Scientist: A phenylalanine on one strand of our target, a GIY-YIG domain-containing protein, meets both chains of an antibody Fv.

Target: MDEFVVYILYSEKFSKNYTGFTSNLIARFNSHNLLETKGYTLKFRPWKVIHVEFFDSKSKAMKREKYLKTGIGRNFIQKLIANQ

Starting Fv: VH: EVQLLESGGGLVQPGGSLRLSCAASGFNFELSDMSWVRQAPGKGLEWVSSILPGDGITYYADSVKGRFTISRDNSKNTLYLQMNSLRAEDTAVYYCARLKLNPNSFFYYPDVWGQGTTVTVSS VL: QAVLTQPASLSASPGASASLTCTLRSGINVGSYYIYWYQQKPGSPPQYLLRYYSDSDKQQGSGVPSRFSGSKDASANAGILLISGLQSEDEADYYCMITRPRGTVFGGGTKLTVL

This is the structural model for those sequences.
Amino acid sequence: MDEFVVYILYSEKFSKNYTGFTSNLIARFNSHNLLETKGYTLKFRPWKVIHVEFFDSKSKAMKREKYLKTGIGRNFIQKLIANQ
Amino acid sequence: EVQLLESGGGLVQPGGSLRLSCAASGFNFELSDMSWVRQAPGKGLEWVSSILPGDGITYYADSVKGRFTISRDNSKNTLYLQMNSLRAEDTAVYYCARLKLNPNSFFYYPDVWGQGTTVTVSS
Amino acid sequence: QAVLTQPASLSASPGASASLTCTLRSGINVGSYYIYWYQQKPGSPPQYLLRYYSDSDKQQGSGVPSRFSGSKDASANAGILLISGLQSEDEADYYCMITRPRGTVFGGGTKLTVL
């Protein structure tokens, strides 16, 4: 698959969110939610995907992920969470 | 209660331009993915363009790339489609649609549709 | 070659069942896709009916009667919309759809006539 994906996860149980990017969202989501043995995403399972953006290049996806981790991006994410 | 109402269709010559509007109500428009889908007379449905919330990532069908621009004004709860360099094959009813995330596939699908507005491109 | 192929028309009697097919192009496998179904009555916009991936992963649209259901025929590489207990108001065009990363693809539609 030549698509690159920026995604936002929300843990309803813990009121936590996570932003990342991948070339395979299904595999990456399963890694976060089931398979990883350490790290932030392990701590706050279970996760659901609340937002997805598709890009035709890795550089566009990485730039967008970086933007979503800024103050303006975090404000957008909080609005998405409030709308859940 | 969720409603989408398109406007701005009409008769236009090939090479001309037209801007469609879609007034939205009954849901949080600012945070919703939105789309245009068209239907040529006697034909099926064809996806045209989509726009995501926030700073508005956009997607276009190959048939319209470079000619059509999707945009939104969240203060007016309105979706737009600017159509330039119109061709006879662009003749269709244009529907505004709200997109919803399928939580298991992680792709978006149209769940609510407007009434449509008719665009006729004819000499 | 069209990505999704539907027969142009189908007729069935009131009270009977109609089975509408949506065949995927050679090279893509129906088992890997959610098949979405939409109903469109004359002069009206399409309405979302349901989606089907598997018996454990399917979803009925809000207010859609349970007599509408989805399935797949793997040997025919096709999604299926079953409408049981046909009523006159079921006379409509029916579209299947699959999703792709940056858009959707619709079938050509089937006109269902209830005689």

How should I read the comparisons between its variants?

Colleague: Every structure and outcome here is computed, not measured. Each round edits the template, meaning the best design so far. Numbering runs sequentially along each chain rather than following an antibody scheme.

Scientist: Tell me whether heavy-chain F107L affects binding.

Colleague: It seems to: predicted binding improves, and this becomes the template. In CDR-H3, leucine rests against target Phe54 as phenylalanine did, while light-chain Arg102 gains contact with target Asp56. A smaller hydrophobic side chain may fit more comfortably here.

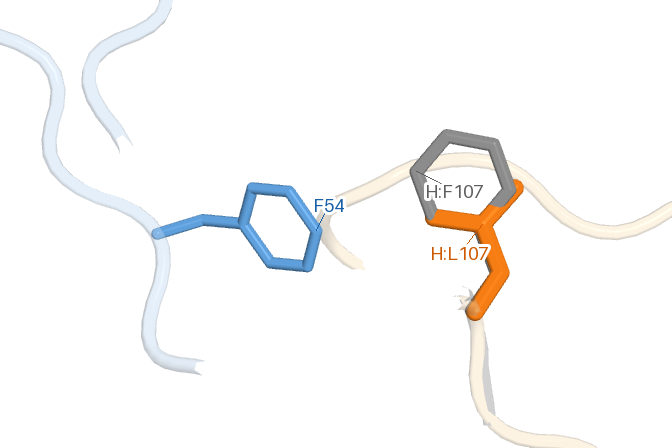
Heavy-chain F107L beside target Phe54, with the old side chain gray, the new one orange and target residues blue. The close-ups each come from a single predicted structure, whose polar contacts are dashed; the text follows the consensus of the predictions, so the two can differ.

Scientist: Does heavy-chain L107D make it a weaker binder?

Colleague: Yes, weaker in the prediction, so leucine stays. Aspartate gives up the contact with target Phe54, and light-chain Arg102 loses target Asp56. A short, charged group is probably a poor partner for that aromatic ring.

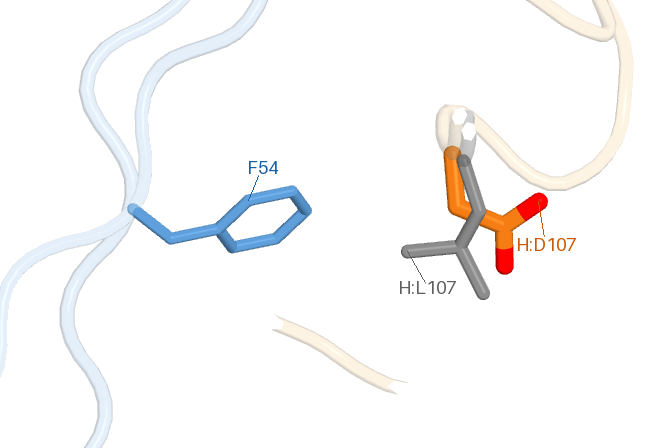
Heavy-chain L107D beside target Phe54.

Scientist: With light-chain P101I, would the binder hold on more firmly?

Colleague: No, it is predicted to hold far less firmly, and proline stays. Both residues touch target Glu3 and Phe54, so the contacts don't explain the drop. Proline restricts the backbone and may keep CDR-L3 in a useful shape.

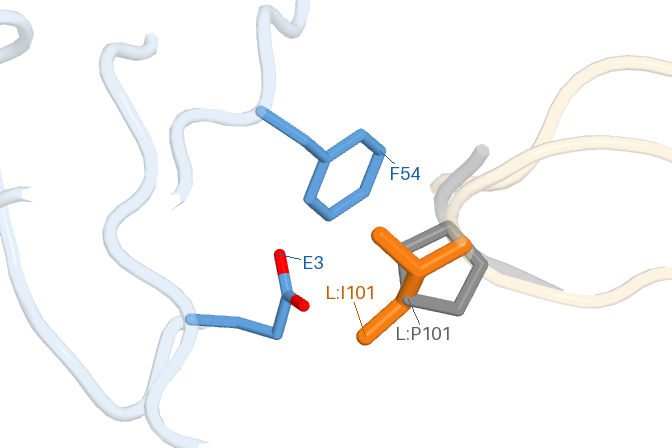
Light-chain P101I with target Glu3 and Phe54.

Scientist: Does heavy-chain D55L affect binding?

Colleague: It doesn't appear to in the model, so the template stands. In CDR-H2, aspartate makes a salt bridge with target Arg64 and a hydrogen bond to target Tyr67. Leucine simply lies against both, and that packing may offset the lost polar bonds.

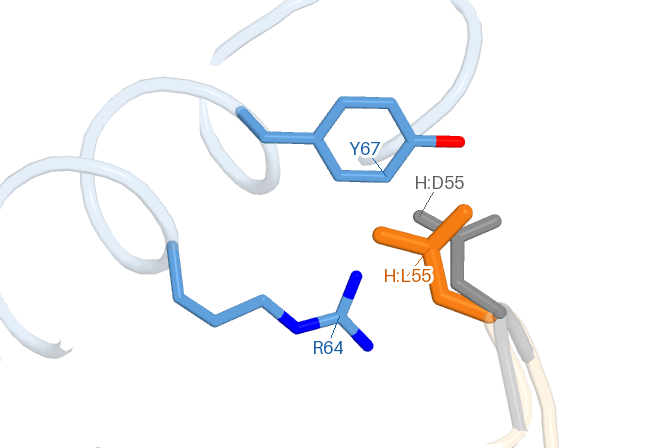
Heavy-chain D55L with target Arg64 and Tyr67.

Scientist: I wonder whether heavy-chain D55E weakens the binder.

Colleague: Not weaker, just equivalent as computed, and aspartate stays. The longer glutamate keeps the hydrogen bond to target Tyr67 and touches target Arg64 without a salt bridge. Taken with the leucine result, this suggests the bridge is dispensable.

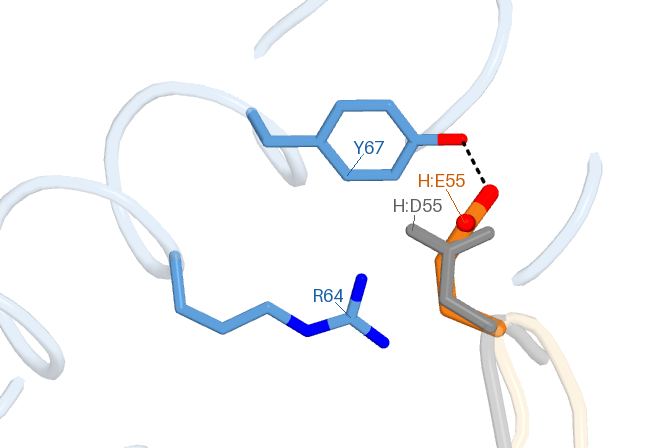
Heavy-chain D55E with target Arg64 and Tyr67.

Scientist: Would heavy-chain G54D with light-chain R102D give a firmer hold?

Colleague: No, the predicted hold is far weaker, and neither is kept. Light-chain Arg102 pairs with target Glu3 and hydrogen-bonds to the backbone of target Asp2 and Phe55, whereas aspartate finds no lasting contact on that acidic patch. Heavy-chain Asp54 gains a salt bridge to target Arg64, but heavy-chain Glu30 loses its own to target Lys79. Charge repulsion is plausible, though the edits aren't separated.

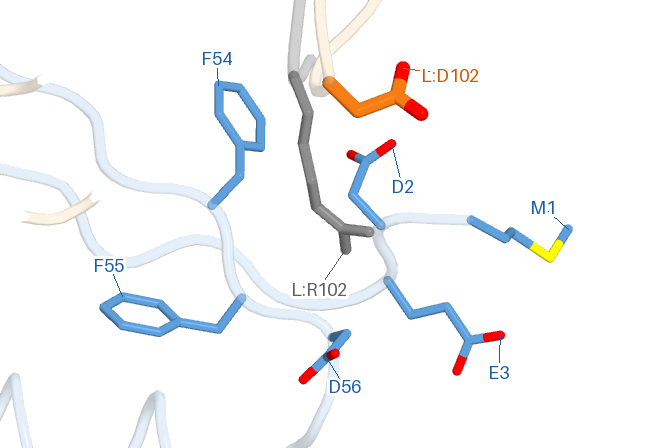
Light-chain R102D with target Asp2, Glu3, Phe55 and Asp56.

Scientist: Tell me whether light-chain P101Y changes binding.

Colleague: It seems to: modelled binding weakens, so proline remains. Tyrosine meets the same target residues, Glu3 and Phe54. Again the contacts offer no explanation, and loop shape may be what matters.

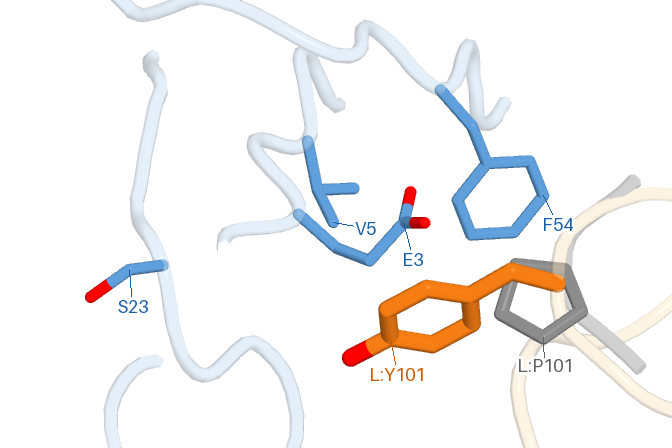
Light-chain P101Y with target Glu3, Val5, Ser23 and Phe54.

Scientist: Do heavy-chain Y59N and L107K together make a weaker binder?

Colleague: Yes, a weaker one by prediction, and both are dropped. Asparagine loses the hydrogen bond that the CDR-H2 tyrosine makes to the backbone of target Phe54, and lysine only grazes that residue where leucine sat against it. Either loss could be responsible.

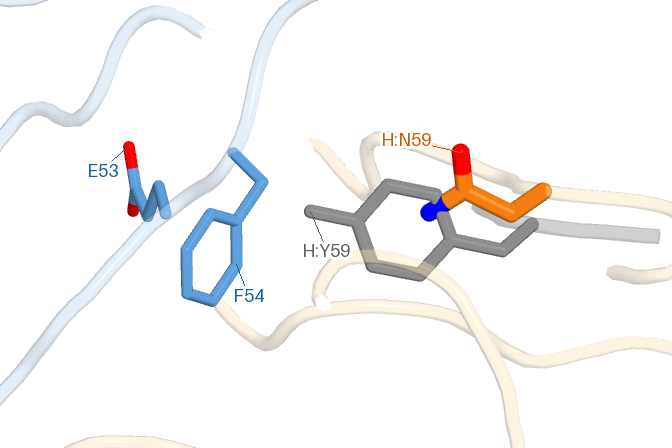
Heavy-chain Y59N with target Glu53 and Phe54.

Scientist: Would heavy-chain Y108W hold the target more firmly?

Colleague: Yes, more firmly in the model, and it joins the template. The CDR-H3 tyrosine touches target Val52 and hydrogen-bonds to its backbone. Tryptophan lacks that bond in this structure but spans target Val52 and Phe54. Its broader ring may cover the strand better, even though heavy-chain Leu101 loses contact with target Ile50.

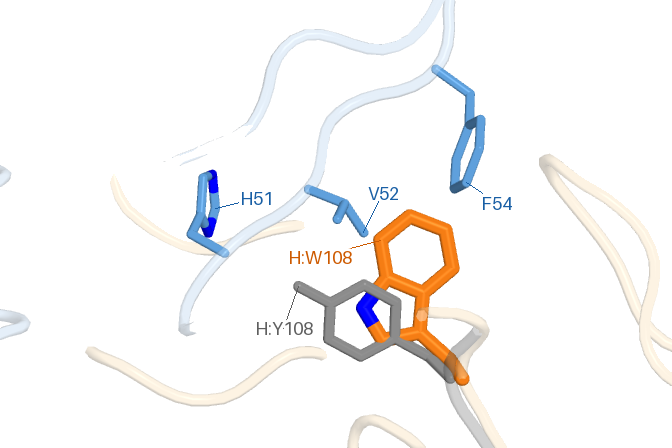
Heavy-chain Y108W with target His51, Val52 and Phe54.

Scientist: Does heavy-chain G54Y with light-chain P101R affect binding?

Colleague: Apparently so: predicted binding weakens, and neither carries forward. Tyrosine leans on target Phe76, which glycine hardly reached. Arginine trades proline's contact with target Glu3 for a hydrogen bond to the backbone of target Asp2. Meanwhile heavy-chain Asp55 loses target Tyr67. The new contacts may come at the cost of distorting either loop.

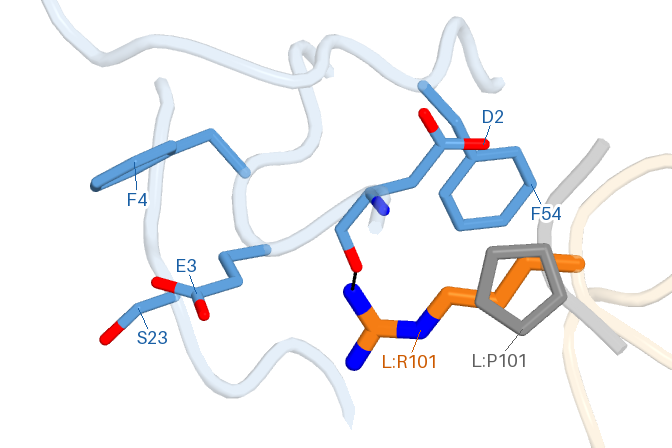
Light-chain P101R with target Asp2, Glu3 and Phe54.

Scientist: Might heavy-chain L31I make the binder weaker?

Colleague: Yes, it is computed to be weaker, so leucine stays. This CDR-H1 residue meets Lys79 and Asn83 on a target helix, and isoleucine keeps both while adding target Leu80. That doesn't account for the decline, though branching nearer the backbone might suit the loop less well.

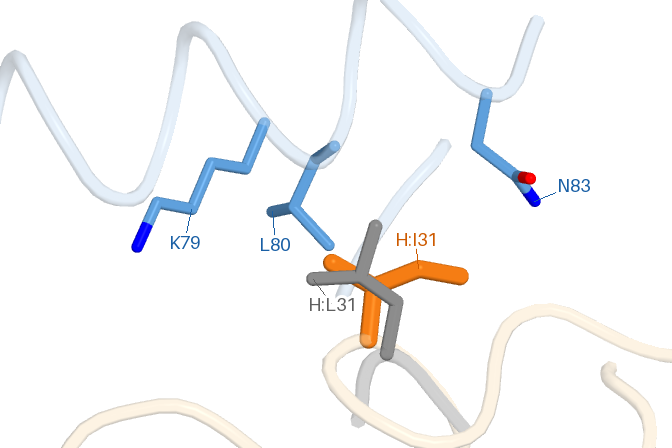
Heavy-chain L31I with target Lys79, Leu80 and Asn83.

Scientist: Would heavy-chain I57P tighten the hold?

Colleague: No, the expected hold is about as firm as before, and the template is unchanged. Proline keeps isoleucine's contacts with target Glu53 and Phe55 but not Arg64. That target arginine exchanges its salt bridge to heavy-chain Asp55 for a hydrogen bond to the backbone of heavy-chain Gly54. Gains and losses around CDR-H2 may cancel.

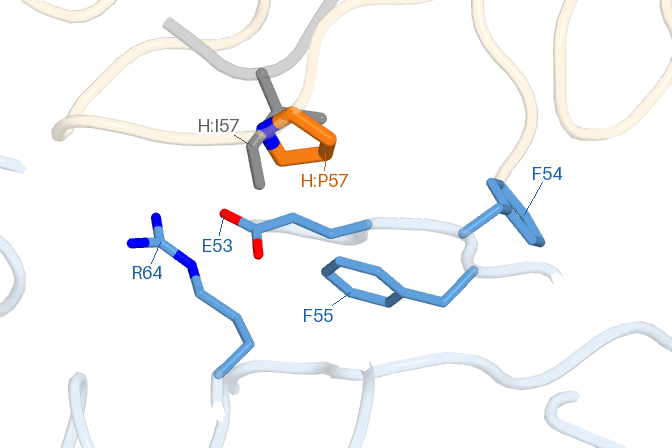
Heavy-chain I57P with target Glu53, Phe55 and Arg64.

Scientist: Tell me whether heavy-chain D55G and F106G together affect binding.

Colleague: They seem to: predicted binding weakens sharply, and both are discarded. Heavy-chain Phe106 nestles among target Leu25, Ile26, Phe29 and Val49, a hydrophobic patch that glycine scarcely reaches. Heavy-chain Gly55 also gives up target Arg64 and Tyr67. Uncovering the patch is a likely cost, but neither glycine appears alone.

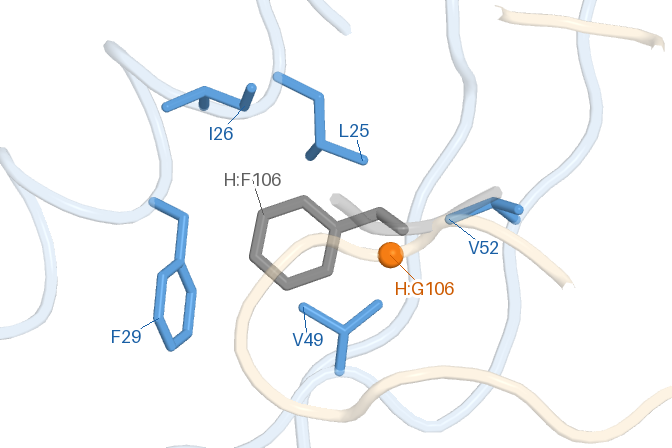
Heavy-chain F106G with target Leu25, Ile26, Phe29 and Val49.

Scientist: Is the binder weaker with light-chain R102N?

Colleague: Yes, far weaker as modelled, so arginine stays. In this template it lies against target Phe54 and Asp56. Asparagine merely brushes target Glu3, and the binder shifts on the target. Arginine's reach, its positive charge, or both probably matter beside this acidic patch.

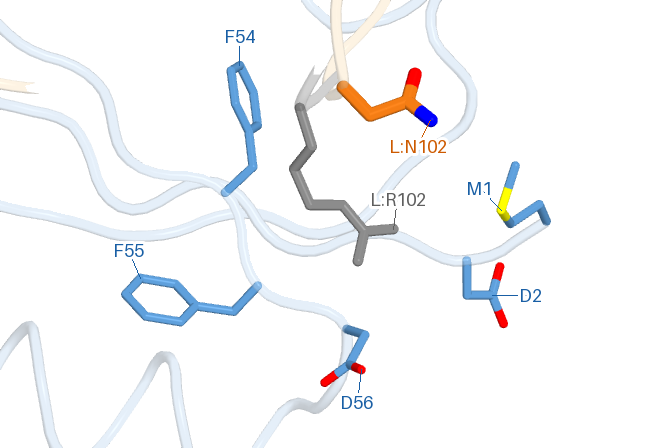
Light-chain R102N with target Asp2, Phe54 and Asp56.

Scientist: With heavy-chain D33S and I57P, would it hold more firmly?

Colleague: Yes, more firmly by prediction, and both enter the template. Proline again keeps target Glu53 and Phe55, while target Arg64 bonds to the backbone of heavy-chain Gly54. Since I57P alone is neutral, D33S appears to help, by itself or together with proline. Neither aspartate nor serine at that CDR-H1 position makes a lasting target contact, so its effect is presumably indirect.

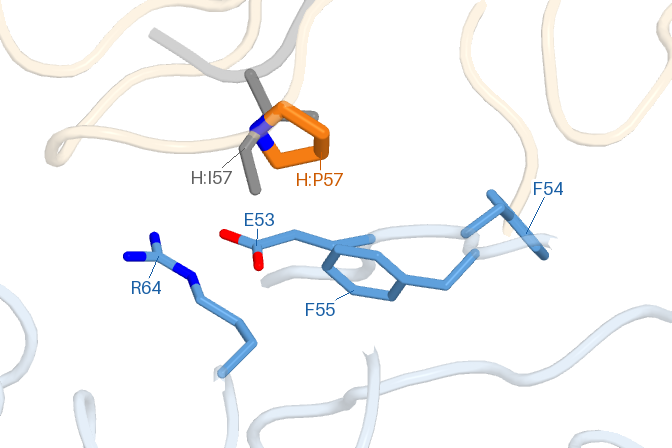
Heavy-chain I57P with target Glu53, Phe54, Phe55 and Arg64.

Scientist: Does heavy-chain G56A alter binding?

Colleague: It doesn't appear to in the prediction, and glycine stays. Alanine settles against target Glu53, which glycine only skims, but the neighboring heavy-chain Asp55 loses its backbone hydrogen bond to target Arg64. That may be an even trade.

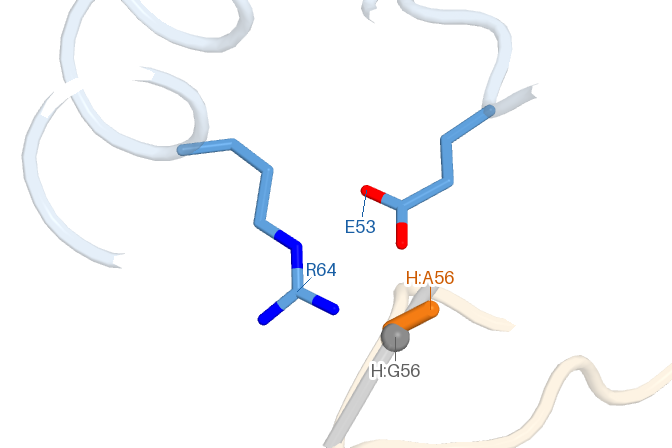
Heavy-chain G56A with target Glu53 and Arg64.

Scientist: I wonder whether heavy-chain P57I with light-chain P101F makes a weaker binder.

Colleague: Yes, weaker as computed, so both prolines remain. Isoleucine regains target Arg64, which loses its hydrogen bonds to the CDR-H2 backbone. Phenylalanine touches target Glu3 and Phe54 just as proline does. The result fits the other replacements of light-chain Pro101, although either edit could contribute.

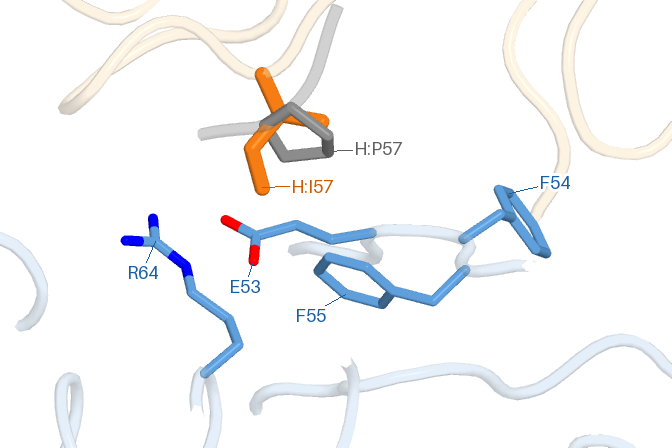
Heavy-chain P57I with target Glu53, Phe55 and Arg64.

Scientist: Which design comes out best overall?

Colleague: The one carrying heavy-chain D33S, I57P, F107L and Y108W, with the light chain unchanged. It is predicted to bind far better than the start, and its interface is modelled with confidence.

Its sequence: VH: EVQLLESGGGLVQPGGSLRLSCAASGFNFELSSMSWVRQAPGKGLEWVSSILPGDGPTYYADSVKGRFTISRDNSKNTLYLQMNSLRAEDTAVYYCARLKLNPNSFLWYPDVWGQGTTVTVSS VL: QAVLTQPASLSASPGASASLTCTLRSGINVGSYYIYWYQQKPGSPPQYLLRYYSDSDKQQGSGVPSRFSGSKDASANAGILLISGLQSEDEADYYCMITRPRGTVFGGGTKLTVL

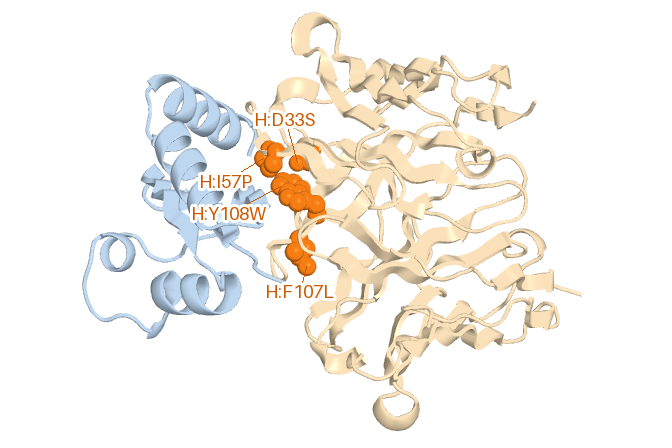
The final complex, with the target pale blue, the binder pale orange and side chains that differ from the start as orange spheres.

Scientist: So what does this target want from a binder?

Colleague: The predictions favor hydrophobic cover from CDR-H3: heavy-chain Phe106 on the patch around target Leu25 and Phe29, heavy-chain Leu107 against target Phe54, and heavy-chain Trp108 over target Val52. In the final model, that tryptophan and heavy-chain Tyr59 also hydrogen-bond to the target strand's backbone, so aromatics with a hydrogen-bond donor seem to suit those positions.

Around that core, they favor light-chain Pro101 and the long, positive light-chain Arg102 near the target's acidic residues, heavy-chain Leu31 against the target helix bearing Lys79, and heavy-chain Ser33 together with Pro57. Heavy-chain position 55 accepts aspartate, glutamate or leucine, and position 56 accepts glycine or alanine.

They argue against replacing light-chain Pro101, putting a short polar residue at light-chain 102, placing a charge at heavy-chain 107, or using isoleucine at heavy-chain 31. Enlarging heavy-chain Gly54 and shrinking heavy-chain Tyr59 or Phe106 also look unfavorable, though that evidence comes only from paired edits.